# Editing a nanobody against a Chloroflexota protein

The surface this nanobody covers joins a partly hydrophobic helical face to neighbouring strands and loops carrying aromatic and charged side chains. It belongs to a pyridoxamine 5'-phosphate oxidase N-terminal domain-containing protein from Chloroflexota.

Target sequence: MTSQLSDWARQFLHELHYAVLSTLNPDGSAQLTTMWYVLGDDATIIMSTLTHVRKVKNLRRDARIAICVPDGNRYVSLSGQASICEEQSRVRRDIEQLVQRYVPDEAARPQTVELLFGQGRVSLHFTPEKVTEFSL

Starting nanobody: QVQLVESGGGMVQPGGSLRLSCAASGFISSNDILSWVRRAPGKGPEWVSVIPSWSGKISYADSVEGRFTISRDNAKNTLYLQMNSLKPEDTALYYCARLTISSDSVLYYWGQGTQVTVSS

Backbone model:
Amino acid sequence: MTSQLSDWARQFLHELHYAVLSTLNPDGSAQLTTMWYVLGDDATIIMSTLTHVRKVKNLRRDARIAICVPDGNRYVSLSGQASICEEQSRVRRDIEQLVQRYVPDEAARPQTVELLFGQGRVSLHFTPEKVTEFSL
Amino acid sequence: QVQLVESGGGMVQPGGSLRLSCAASGFISSNDILSWVRRAPGKGPEWVSVIPSWSGKISYADSVEGRFTISRDNAKNTLYLQMNSLKPEDTALYYCARLTISSDSVLYYWGQGTQVTVSS
């Protein structure tokens, strides 16, 4: 069952923030990294990273995924089960969405997309199953 | 940490030339895109020119193409904008910007800007 995001959490996630991504190492400890993301229309969290990095290896073994998106003492935390997308047309579209969101210089966007796509990437997707939000 | 400092602005008559410089301190990676951005009085930002750190395409706004030339000197960590055939509508605060592309993020940095005034 997919958790519903409140209107506040949707608005907060659409503001320009970075996430902290958590994946599980083989020994059960957390690996934490910074991660860019976009919230899709269907509330799917979409991310892009390199194919052969530890977080991807971790998710292939154990699909449990979480992000925390902080802004001062406000935050939204989301967790769920990751799917790893390797289909190249979708990987490219996901990169385009991220570049549209994070790169304000429209003239830089096409070459940013080409650089990122040429690096050999996967998309990480998950639909939030658990949502925690804090706005005080 | 990268800091960007622009210089070379000033007053010039129409038809004149100026060369802007942007000194970057700190590490500039091979995955960076550098640009010149201007903000005319009462207007939002306009991306004037873009140069990637790799052998990618240099691009210019239509309004400046043929008159302005972006370049970089990697040994000096310096970005340049050669501005020729200046017009009154080129009057603006010019600043350089750096887009740093990493595996899992992009970061955007801006300088403080240098004023260019073109008037008769």

All structures and binding outcomes here are predictions, with no affinity measurements behind them. Numbering runs sequentially along each chain, rather than by an antibody scheme.

## Round 1: S35N

S35N, in CDR1, weakens the modelled interaction. Serine hydrogen-bonds to target D105, whereas asparagine only grazes it. The longer amide probably cannot match the hydroxyl's geometry.

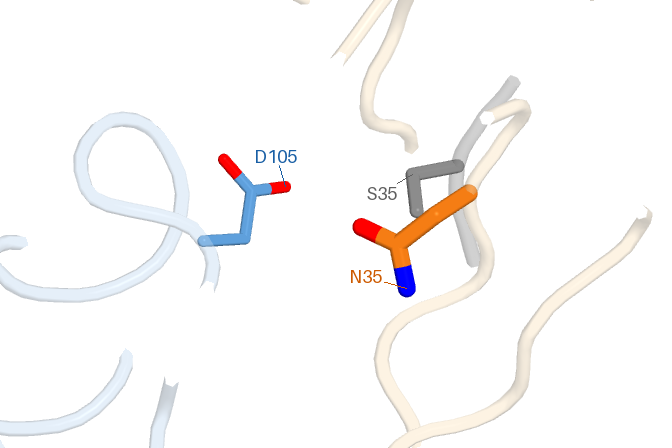
S35N beside target D105, with the old side chain gray, the new one orange and target residues blue. In every panel, a dashed line is a polar contact in that particular model; the text counts only contacts that most of the models share.

## Round 2: S59D

With S59D in CDR2, the modelled interaction gets stronger, making this the current lead. Serine skims target A107, and aspartate has no stable partner. Framework W47 shifts from target P104 to A107, while binder S102 loses its backbone hydrogen bond to target R121. These changes do not readily explain the gain.

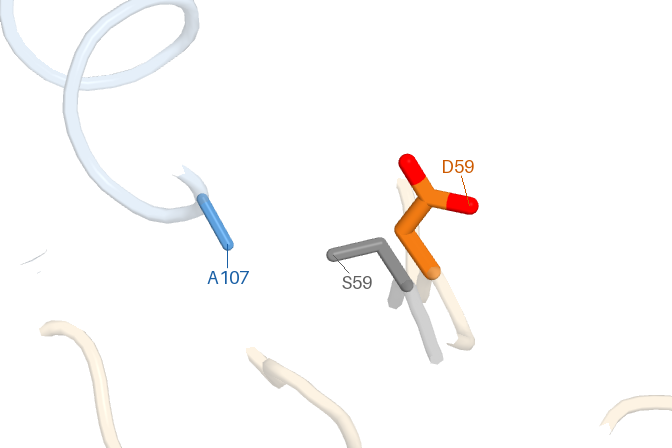
S59D with target A107.

## Round 3: S103I

The CDR3 edit S103I leaves predicted binding about level and is not kept. Both residues rest against target L50 and make a backbone hydrogen bond to target R121, so the extra bulk finds no new partner.

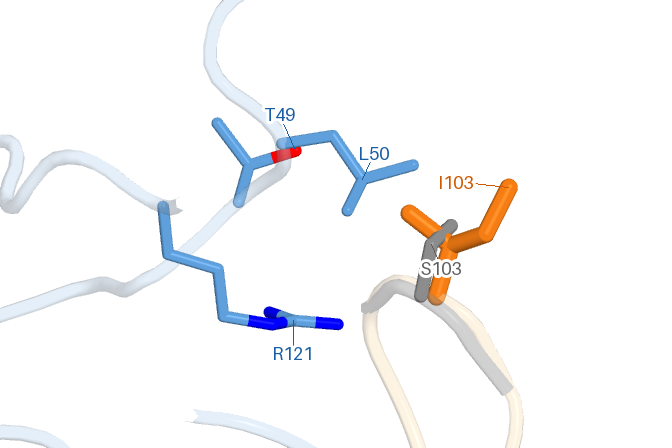
S103I with target T49, L50 and R121.

## Round 4: L99I

L99I, in CDR3, is expected to hurt. Either isomer packs against target V103. Binder V50 and L107 pick up target A108 and Y18 respectively, but binder V106 loses target Y102. The packing shifts, without an obvious cause for the penalty.

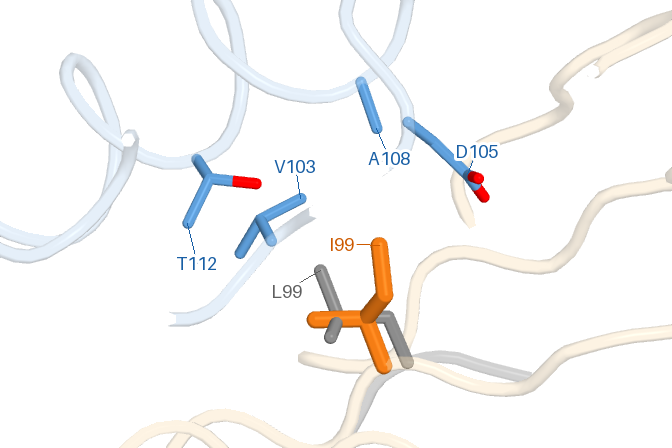
L99I among target V103, D105, A108 and T112.

## Round 5: N31V, L99V and S103I

Together, N31V, L99V and S103I strengthen the modelled interaction, and all enter the current lead. In CDR1, V31 keeps only a trace of asparagine's contact with target L115, while the other two positions retain their partners. Binder S102 regains its bond to target R121 and binder L107 meets target Y18, although binder V106 leaves target Y102 and V103. No single edit can take the credit.

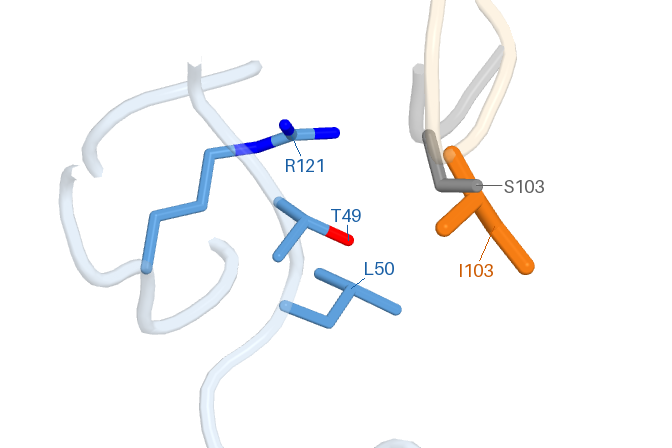
S103I beside target T49, L50 and R121.

## Round 6: I33V, I101L and I103L

The modelled interaction gets much weaker with I33V, I101L and I103L, and the nanobody cannot be placed reliably. In the current lead, binder I33 and I101 cover target A108, Q111, T112, L115 and L116. Reshaping both may spoil the fit to that helix, though their effects cannot be separated from I103L.

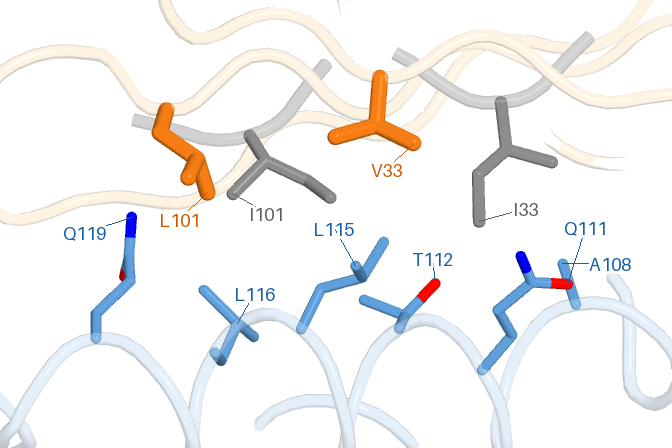
I101L and I33V with target A108, Q111, T112, L115 and L116.

## Round 7: I33L

I33L, in CDR1, makes little predicted difference and is set aside. Leucine holds target A108 but gives up Q111 and T112, while binder V106 gains target L116, perhaps in compensation.

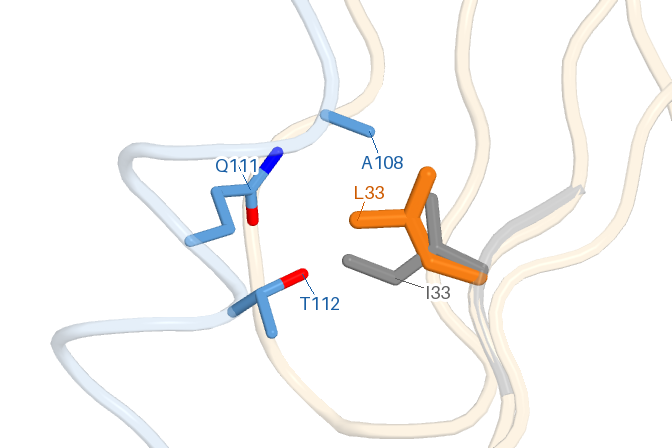
I33L with target A108, Q111 and T112.

## Round 8: V99Y, D104E and L107I

Combining V99Y, D104E and L107I is expected to hurt badly, and no trustworthy pose emerges. Binder D104 normally hydrogen-bonds to target T49 and forms a salt bridge with target K55, an arrangement glutamate may overshoot. Tyrosine could also crowd target V103, and L107I alters a side chain lying against target Y18.

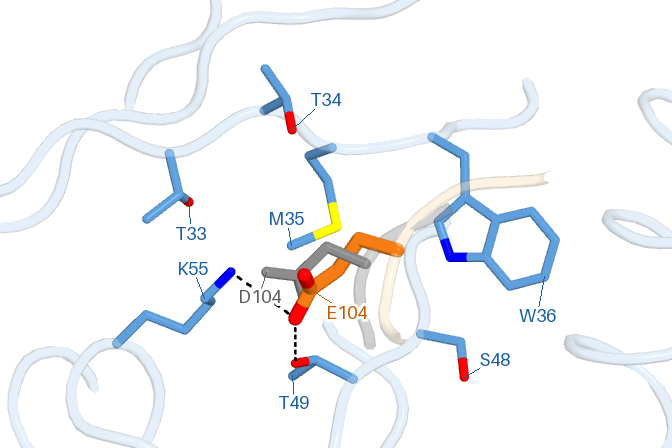
D104E among target M35, W36, T49 and K55.

## Round 9: I33V, S102R and L107V

I33V, S102R and L107V give a weaker modelled interaction. Binder V33 loses target Q111 and T112, binder V107 scarcely reaches target Y18, and arginine merely preserves the backbone bond to target R121. Binder P52 gains target Q111 as binder V50 loses target A107. Thinner hydrophobic coverage is a plausible cause, as is positive charge near target R121.

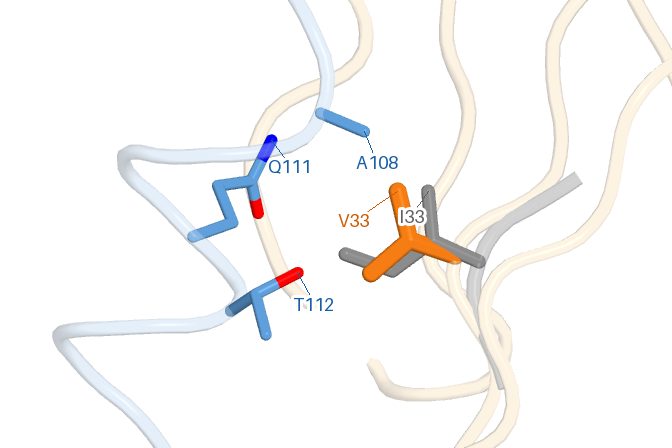
I33V with target A108, Q111 and T112.

## Round 10: D59S

The reversion D59S leaves the modelled interaction essentially unchanged, so D59 stays. Neither residue makes a lasting target contact, and aspartate's earlier advantage is not evident in this background.

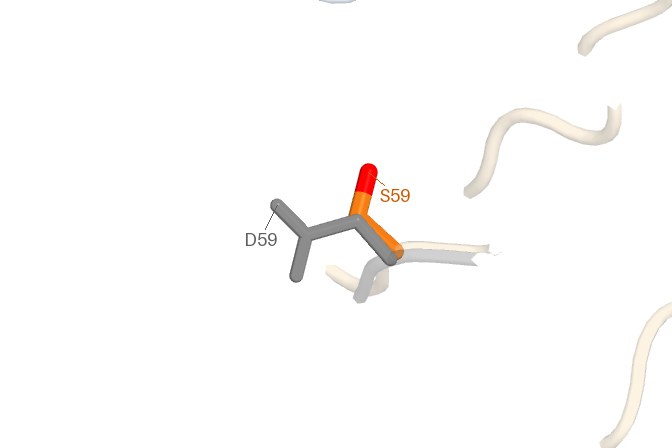
D59S, with no target residue near enough to draw.

## Round 11: K57R, V99N and V106W

With K57R, V99N and V106W, the modelled interaction weakens sharply and the pose becomes uncertain. Asparagine puts a polar group where valine met hydrophobic target V103, and tryptophan may be too large beside target W36. Binder K57 had made a backbone hydrogen bond to target Q111, whose fate is unknown.

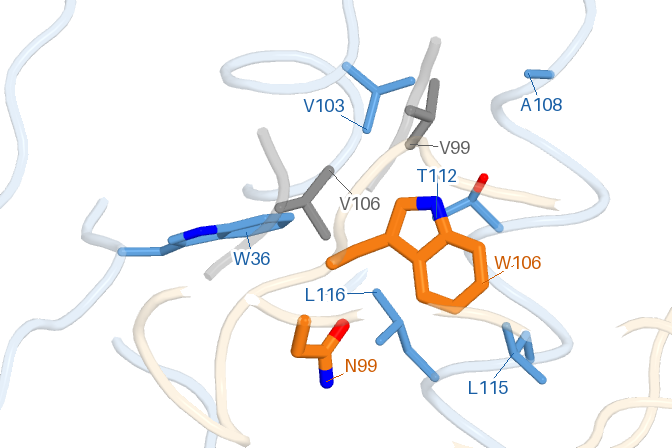
V106W and V99N with target W36, V103, T112 and L116.

## Round 12: S35N, P52E and K57N

S35N, P52E and K57N are expected to hurt greatly, again leaving no dependable pose. S35N was already unfavorable alone. The other edits sit near target Q111, where replacing proline might loosen CDR2.

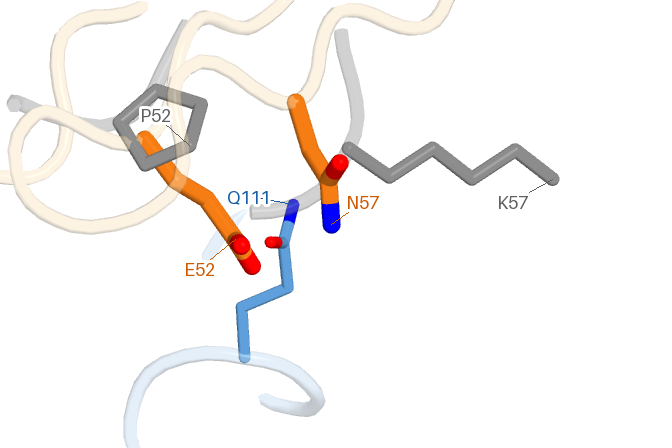
K57N and P52E near target Q111, with the variant laid onto the earlier design's pose.

## Round 13: I103A, S105I and L107R

The modelled interaction gets stronger with I103A, S105I and L107R, which all join the current lead. Binder S105 packed only against target Y18, whereas isoleucine also reaches target T34 and M35. Binder A103 retains target L50 and R121, and binder R107 retains target Y18, though binder S102 loses its backbone bond. The wider nonpolar packing is an appealing explanation, but S105I is not tested alone.

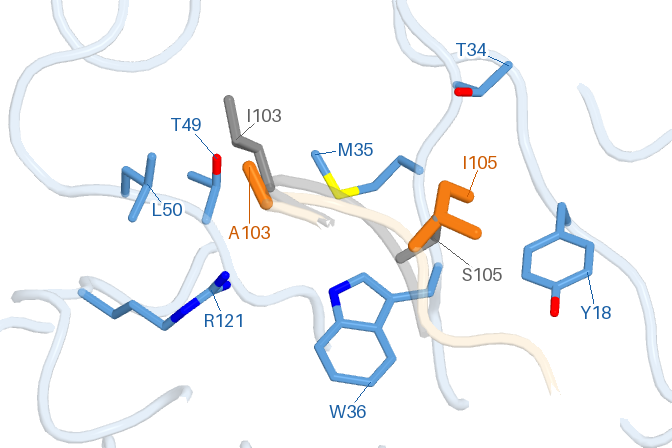
I103A and S105I with target Y18, T34, M35, L50 and R121.

## Round 14: W54I, V99L and S102G

W54I, V99L and S102G make the modelled interaction far weaker. In CDR2, tryptophan spans target Q111 and L115, while isoleucine holds neither. Binder L99 reaches target T112 as binder I101 loses it, and binder I33 leaves target A108. Glycine's backbone bond to target R121 and a new contact between binder V106 and target L116 apparently cannot offset these losses along the helix.

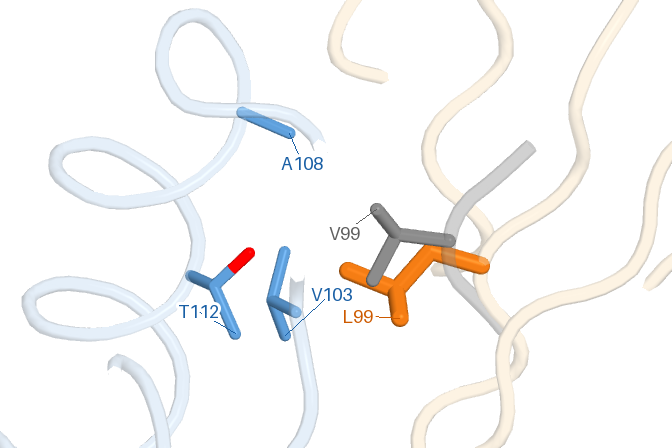
V99L with target V103, A108 and T112.

## Round 15: D104P

D104P is expected to hurt severely. Proline packs against target M35 and T49 and has backbone hydrogen bonds with target W36 and R121. However, the salt bridge to target K55, the hydrogen bond to T49 and the main-chain pairing with W36 disappear, consistent with proline lacking both a carboxylate and a backbone NH.

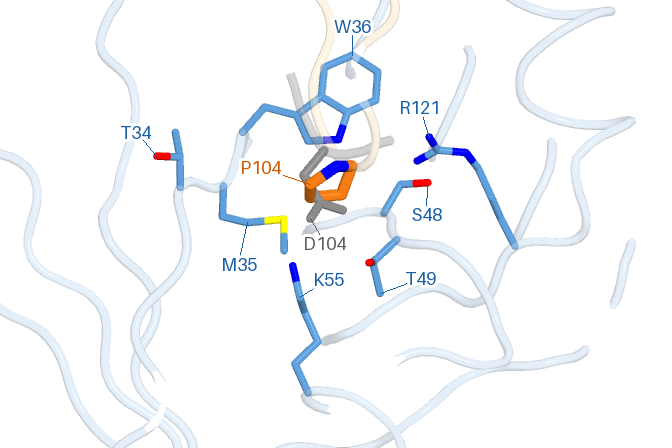
D104P among target M35, W36, T49, K55 and R121.

## Round 16: V99M

After V99M, the modelled interaction is much weaker. Methionine keeps target V103 and extends to T112, but binder I33 loses target Q111 and T112. Binder S35 also loses its hydrogen bond to target D105, which framework W47 now contacts. The longer side chain seems to displace its neighbours.

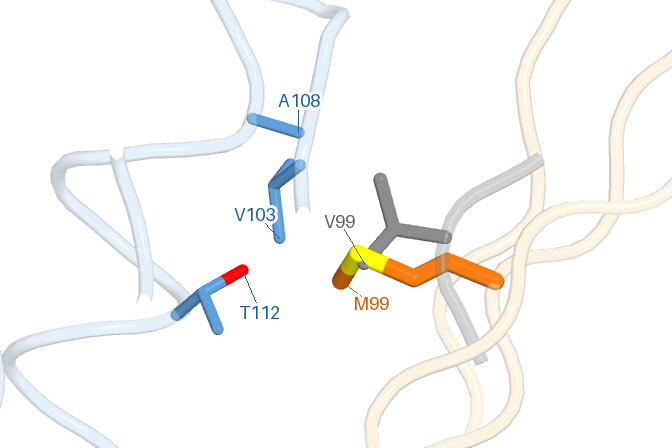
V99M with target V103, A108 and T112.

## Round 17: D104V

D104V greatly weakens the modelled interaction. Valine preserves the packing against target M35 and the main-chain pairing with W36, losing only the bonds to target T49 and K55. That points strongly to the carboxylate as the feature this site needs.

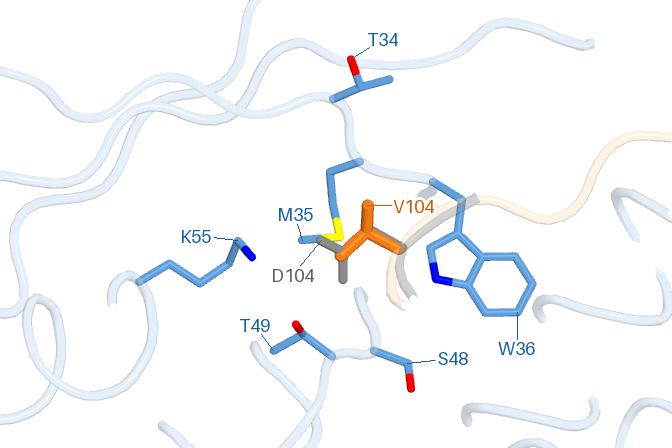
D104V among target M35, W36, T49 and K55.

## Round 18: S35N, V50L and G56R

The set S35N, V50L and G56R is expected to hurt. Asparagine again forfeits the hydrogen bond to target D105, a likely contributor given round 1. Leucine keeps valine's contact with target A107, arginine finds no steady partner where glycine brushed target Q111, and binder I33 loses target A108.

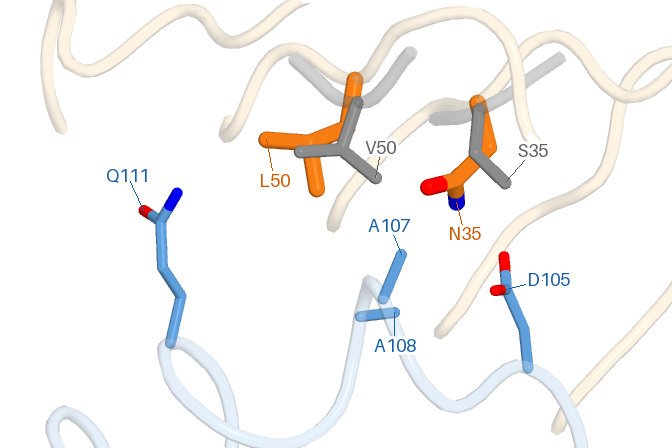
V50L and S35N with target D105, A107, A108 and Q111.

## The resulting design

The best design comes from round 13 and carries N31V, S59D, L99V, S103A, S105I and L107R. Its modelled interaction is far stronger than the starting nanobody's, and its interface is confidently predicted.

Final sequence: QVQLVESGGGMVQPGGSLRLSCAASGFISSVDILSWVRRAPGKGPEWVSVIPSWSGKIDYADSVEGRFTISRDNAKNTLYLQMNSLKPEDTALYYCARVTISADIVRYYWGQGTQVTVSS

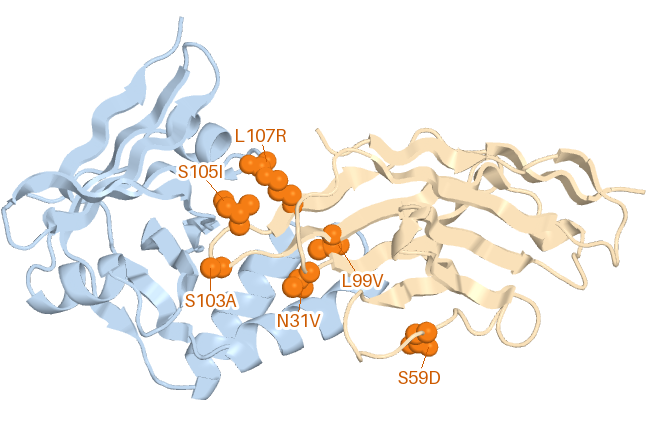
The final complex, with the target pale blue, the binder pale orange and side chains that differ from the start as orange spheres.

## What this target wants

The predictions favor aspartate at binder position 104, bonding to target T49 and K55 while its backbone pairs with W36. Beside it, the best design uses hydrophobic I105 and V106 to cover target Y18 and T34 to W36. Binder position 103 is more permissive, with serine, isoleucine and alanine keeping the same contacts.

On the helical side, the predictions favor a binder with isoleucine or leucine at 33 and a small hydroxyl at 35 for target D105. Binder W54 and I101 also look worth keeping, although they were changed only alongside other edits. Compact valine suits binder position 99, against target V103.

The clearest things to avoid are removing the binder's carboxylate at 104, placing methionine at 99 and placing asparagine at 35. Each is expected to hurt on its own.